# Tuning a minibinder against an aryl-sulfate sulfotransferase

An arginine stands beside a patch of phenylalanine, leucine and valine on our target, an aryl-sulfate sulfotransferase from Labrys. Its long side chain offers both a greasy stalk and a charged tip. Facing it is a helical minibinder of 91 residues.

Target, possibly a single domain of the enzyme: MKSKVVKRSIVIAGHKTSVSLEDAFWETLKELAAKRDLTLSDVVAEIDATRAQGNLSSAIRLFVLENVRRG

Starting binder: HNNLSPKEKREELLTTLIILFSFAEYEDHGGKDKFEEWLLGPGFLERYFTEKELERAIKKLKKEAKPGDKKANEIIEVLEKALEQVKKANQ

That arginine is the target's R61, and the patch includes F25, L62, L65 and V68. The binder lays helix 1 across them, while its helix 3 approaches the target's E66 and R69.

Every structure and outcome here is computed, with predicted complexes judged at their interface, and nothing is measured. Each candidate adds binder mutations to the working design, the best sequence so far.

## F to E at position 21, R to K at 47, E to Y at 53

Is this candidate predicted to bind better, worse or the same? Worse. In helix 1, the binder's F21 nestles among target F25, R61, L62 and L65. Glutamate pairs with R61 but leaves F25 and puts charge in greasy surroundings. The other mutations cost salt bridges to target E66 and R69, so the blame may be shared.

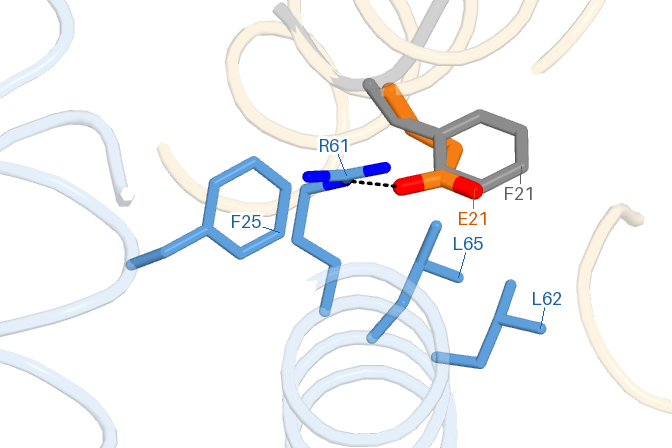
F to E at position 21 near target F25, R61, L62 and L65, with the old side chain gray, the new one orange and the target's residues blue. The close-ups each come from a single predicted structure, whose polar contacts are dashed; the text goes by what most predictions agree on, which may be fewer bonds.

## L to W at position 17, F to W at 49, K to P at 60

Would these mutations be a gain or a loss for predicted binding? A loss. Tryptophan at 17 in helix 1 extends leucine's reach from target A24 and F25 to T28, V64 and V68, and the loop tryptophan keeps target L65. But binder R10 loses its hold, and proline in helix 4 abandons target M1. The extra bulk may shift the fit.

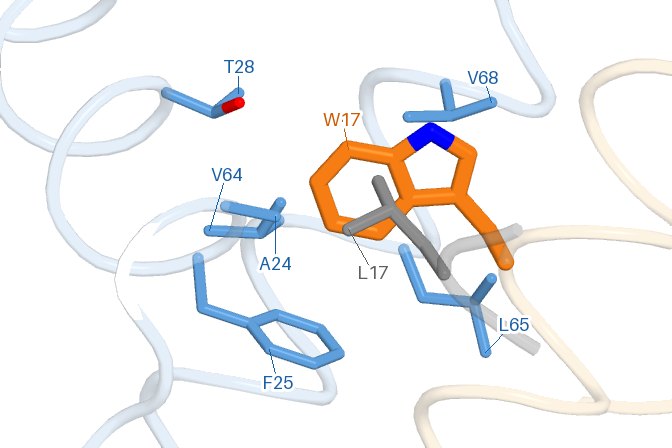
L to W at position 17, with target A24, F25, T28, V64 and V68.

## E to L at position 25, F to Y at 44, F to M at 49

Does this candidate hold the target more tightly? Seemingly not; its modelled grip stays similar. Helix 1 gives up E25's hydrogen bond to target S58 and salt bridge to R61, while positions 44 and 49 slip off target L62 and L65. The contacts don't explain why this costs so little.

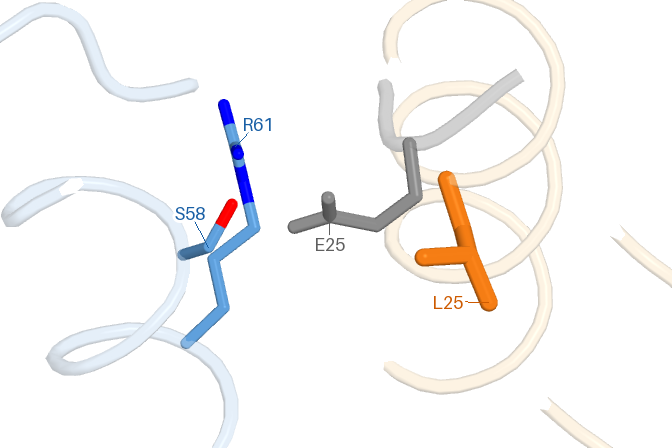
E to L at position 25, with target S58 and R61.

## R to W at position 10, A to E at 24, F to Q at 44

Do these mutations make the predicted association less stable? Yes, much less. Replacing helix 1's small alanine with glutamate adds a salt bridge to target R61, but presses an acid against target E22, where repulsion is likely. Binder W10 keeps only target V68, and Q44 merely grazes target L62.

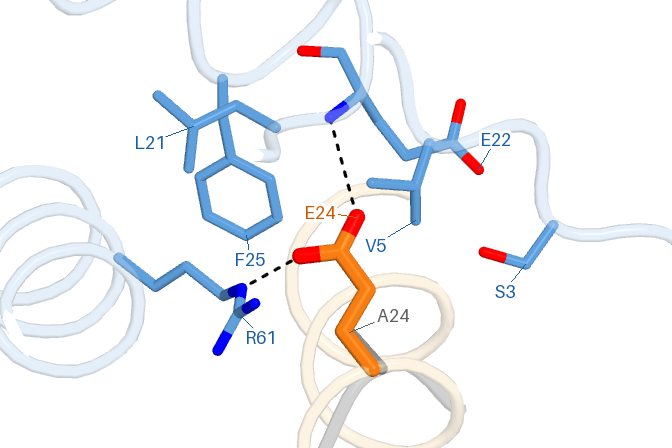
A to E at position 24, with target V5, E22, F25 and R61.

## F to E at position 21, R to H at 47

Better, worse or the same for computed binding? Far worse. Binder E21 again pairs with target R61, this time losing both F25 and L62. Histidine in helix 3 drops the salt bridge to target E66. A new charge pair seems poor compensation for stripping a hydrophobic patch.

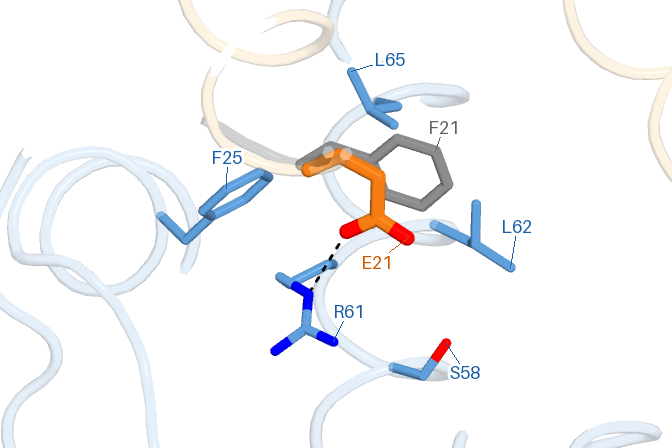
F to E at position 21, with target F25, R61, L62 and L65.

## F to N at position 44, T to Q at 50

Is a gain or a loss expected here? Neither one. Position 44 in helix 3 trades its hydrophobic contact with target L62 for a hydrogen bond to Q53, and the longer loop residue at 50 settles against target R69. This edge apparently accepts polar side chains.

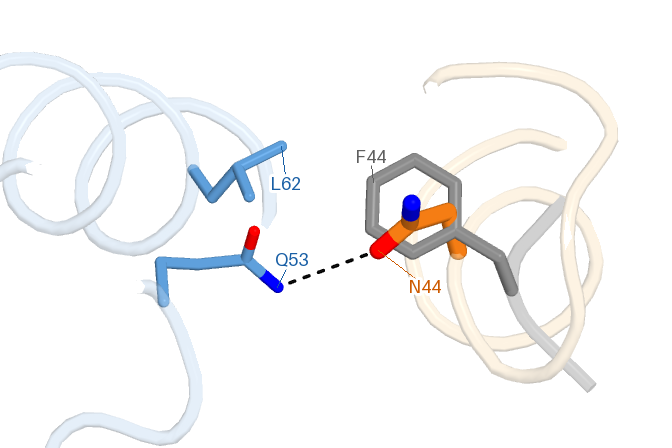
F to N at position 44, with target Q53 and L62.

## L to Y at position 17, E to S at 25

Does this pair tighten the modelled grip? Seemingly not; it loosens greatly. Binder Y17 covers more of the patch and hydrogen-bonds to target T28, while S25 reaches neither target S58 nor R61. Binder F21 also loses target F25. Since an earlier candidate tolerates losing E25, crowding by tyrosine is a plausible suspect.

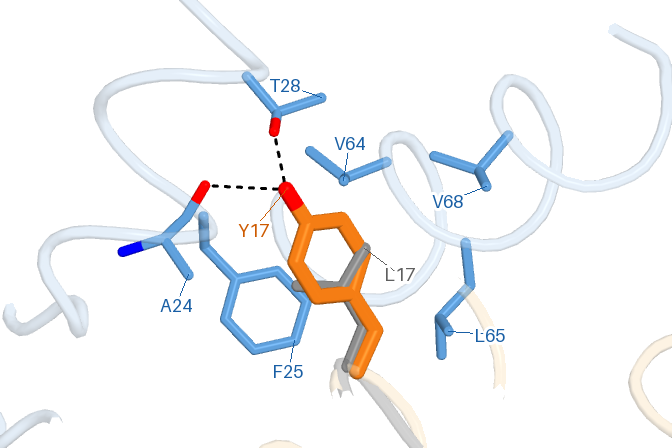
L to Y at position 17, with target A24, F25, T28, V64 and V68.

## L to E at position 20, E to Q at 64

Is the computed complex less stable with these mutations? Yes. In helix 1, L20 rests against target S3. Glutamate adds a hydrogen bond to that serine's backbone but brings its charge close to target E22, a likely penalty. Position 64 in helix 4 only brushes target M1 either way.

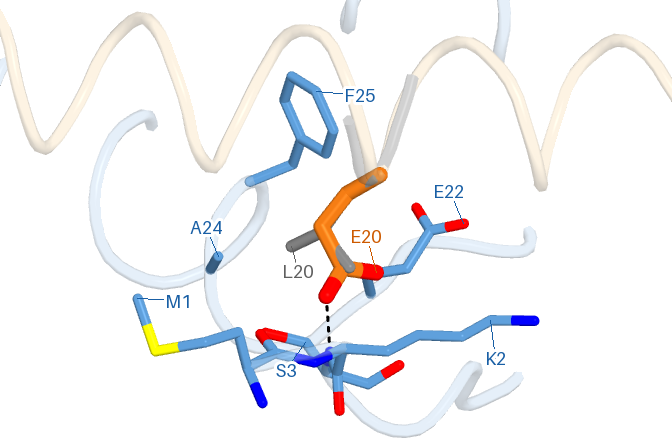
L to E at position 20, with target K2, S3 and E22.

## L to Q at position 13, L to Y at 14, T to I at 16

How does predicted binding compare after these helix 1 mutations? It is worse. Binder Y14 keeps leucine's partners and hydrogen-bonds to target R69, and I16 meets target M1. However, polar Q13 largely withdraws from target V68, and binder R10 loses target R69 and G71, which may outweigh the additions.

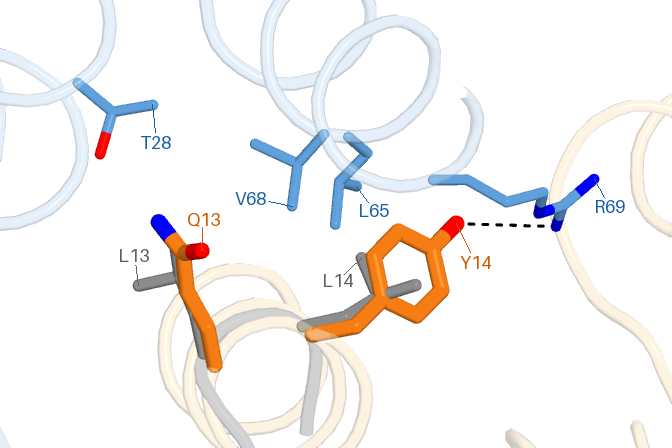
L to Y at position 14 and L to Q at 13, with target T28, L65, V68 and R69.

## F to L at position 21, Y to E at 48

Would the prediction count this pair as a gain or a loss? Neither one. Binder L21 misses target F25 but still covers R61, L62 and L65, suggesting that a smaller hydrophobe can serve. In helix 3, E48 gives up tyrosine's contacts and sits near target E66; the contacts don't explain why that is tolerated.

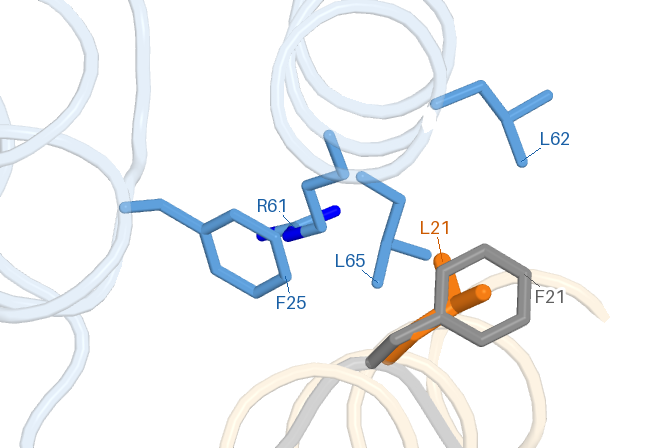
F to L at position 21, with target F25, R61, L62 and L65.

## L to E at position 17, F to Y at 21

Does this candidate cling more tightly? Seemingly not; its predicted grip is far looser. No reliable bound arrangement emerges, so there are no new contacts to read. An acid where leucine meets target A24 and F25 is chemically unfavorable, though the tyrosine could contribute too.

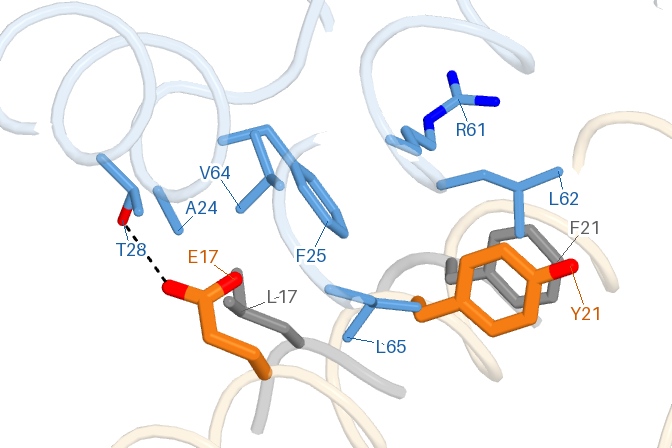
F to Y at position 21 and L to E at 17, with target A24, F25, R61, L62 and L65.

## L to H at position 14, D to N at 28

Do these mutations destabilize the modelled association? No, it becomes more stable. Binder H14 lets go of target R69 but stays against L65 and V68, hydrogen-bonding to the L65 backbone. Further along helix 1, N28 gives up aspartate's salt bridge with target R61 and lies lightly by N55 and S58. Either could be responsible, and both enter the working design.

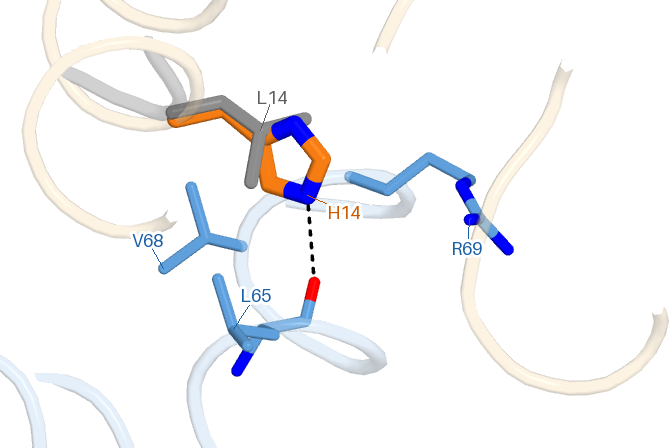
L to H at position 14, with target L65, V68 and R69.

## H to L at position 14, F to Y at 21, W to F at 38

Against the updated working design, is predicted binding better, worse or the same? The same. Binder L14 loses histidine's hydrogen bond, Y21 misses target F25, and F38 in helix 2 cannot hydrogen-bond to target Q53 as tryptophan does. None of these contacts looks essential, which hints that N28 matters more than H14.

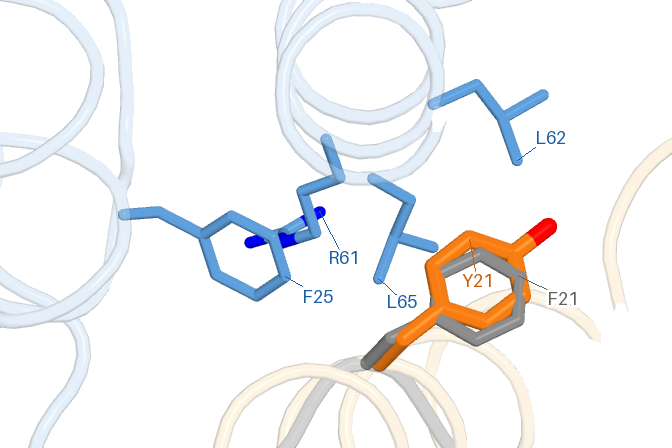
F to Y at position 21, with target F25, R61, L62 and L65.

## F to M at position 44, R to P at 47

Do these helix 3 mutations bring a computed gain or a loss? Neither one. Methionine takes over phenylalanine's contact with target L62. Binder R47 only skims target E66 and R69 in this working design, so probably little is sacrificed, and proline's backbone hydrogen-bonds to R69.

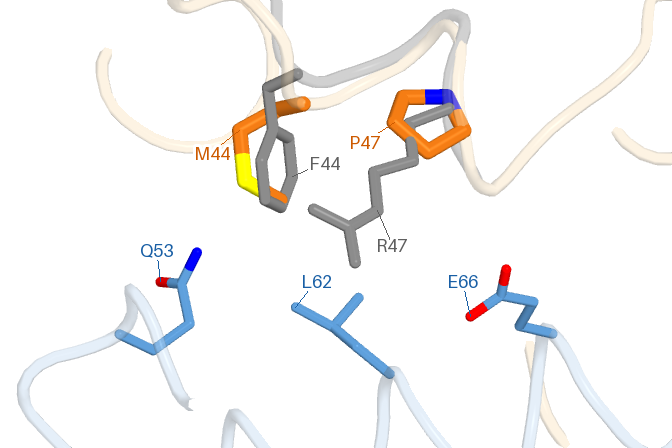
F to M at position 44 and R to P at 47, with target Q53, L62 and E66.

## T to K at position 16, L to D at 20, K to E at 71

Is the modelled hold any tighter? Seemingly yes. Binder K16 and D20 both hydrogen-bond to target S3, and D20 also lies against target E22 and F25. Being shorter than glutamate, aspartate may position its charge more comfortably. In helix 5, the mutation at 71 turns a like-charge encounter with target K2 into a salt bridge, and binder E27 pairs with K2 too. All three mutations carry forward.

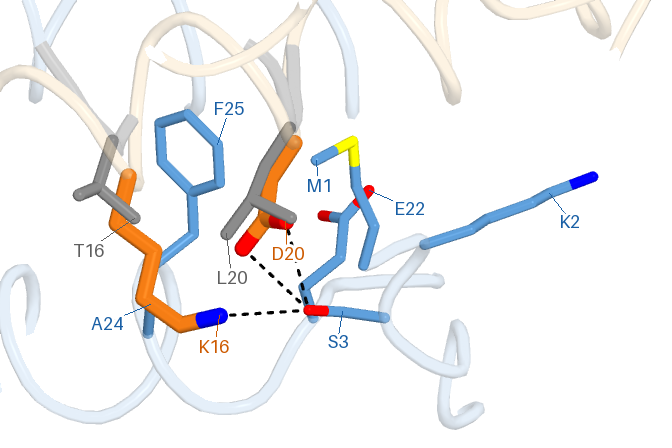
L to D at position 20 and T to K at 16, with target K2, S3, E22, A24 and F25.

## K to E at position 9, D to L at 20, F to Y at 21

Does the predicted association become less stable? Yes. Leucine at 20 still touches target S3, but the hydrogen bonds to it from both D20 and binder K16 disappear. Binder Y21 misses target F25, and position 9 stays off the interface. As an earlier candidate tolerates Y21, losing aspartate seems the likelier cause.

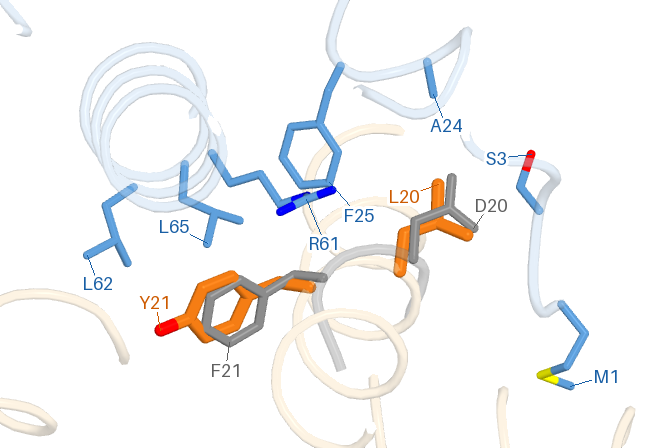
D to L at position 20 and F to Y at 21, with target S3, F25, R61, L62 and L65.

## L to Y at position 17, D to L at 20, R to K at 47

Is this trio expected to bind better, worse or the same? Worse. Binder Y17 hydrogen-bonds to target T28 and the A24 backbone, yet binder F21 again loses target F25. The hydrogen bonds to target S3 vanish, and lysine fails to keep the salt bridge with target E66 that R47 makes in this working design. Any of these could contribute.

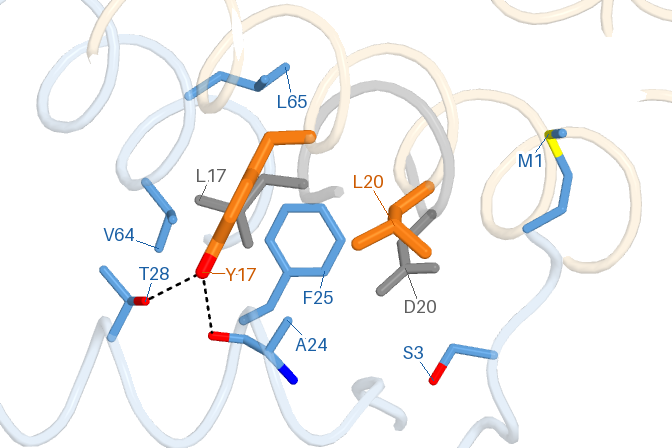
L to Y at position 17 and D to L at 20, with target S3, A24, F25 and T28.

## K to N at position 16, E to K at 64

Gain or loss for modelled binding? Neither one. Binder N16 gives up lysine's contacts with target S3 and A24, while position 64 touches target M1 with either charge. The earlier gain therefore probably owes more to D20 or E71 than to K16.

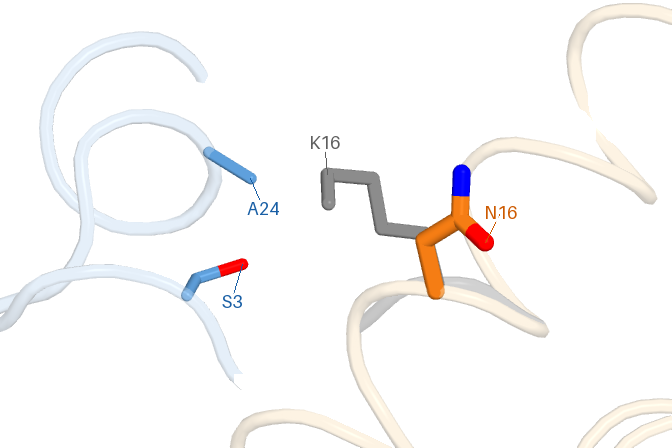
K to N at position 16, with target S3 and A24.

## H to L at position 14, W to Y at 38, E to A at 53

Does this candidate grip more tightly in the prediction? Seemingly yes. Binder H14, by now touching only target V68, becomes a leucine that also reaches R69, and binder R10 and L13 return to V68. Binder Y38 loses the hydrogen bond to target Q53, and A53 in helix 4 drops a salt bridge to target R69. Better hydrophobic seating may explain the gain, though no mutation is isolated. All three are kept.

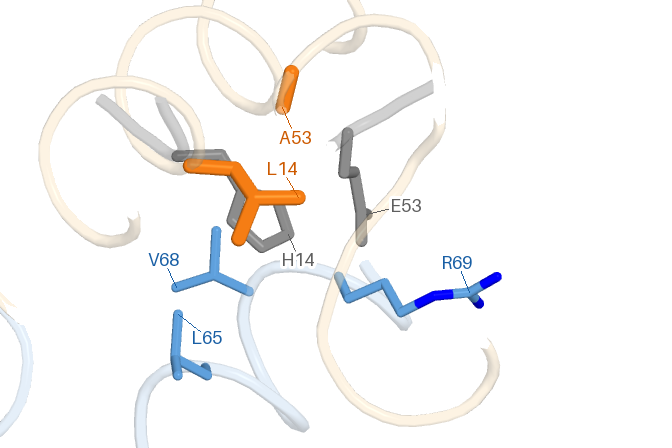
H to L at position 14 and E to A at 53, with target L65, V68 and R69.

## What this target wants

That candidate is the best overall, predicted to bind far better than the start, with a confidently modelled interface. It differs from the start by K16, D20, N28, Y38, A53 and E71.

Final binder: HNNLSPKEKREELLTKLIIDFSFAEYENHGGKDKFEEYLLGPGFLERYFTEKALERAIKKLKKEAKPGDKEANEIIEVLEKALEQVKKANQ

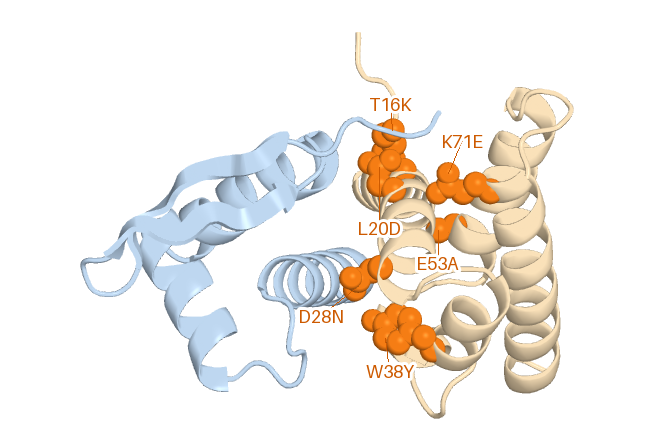
The final complex, with the target pale blue, the binder pale orange and side chains that differ from the start as orange spheres.

The predictions favor a hydrophobic stripe along binder helix 1: leucines at 13, 14 and 17 against target V68 and its neighbors, and phenylalanine at 21 among target F25, R61, L62 and L65. Leucine or tyrosine can be tolerated at 21, whereas every candidate with an aromatic at 17, or glutamate at 17 or 21, falls behind.

Around that stripe, they favor well-placed polar groups: binder D20 at target S3, N28 at target S58, and acids at 27 and 71 facing target K2. Binder E25 and R47 pair with target R61 and E66, but appear replaceable, as do the side chains at 16 and 44.

The predictions argue for keeping binder position 24 small and avoiding glutamate there or at 20, where it approaches target E22. Here an added hydrogen bond or salt bridge seems to be worth little if it disturbs the hydrophobic fit or brings like charges together.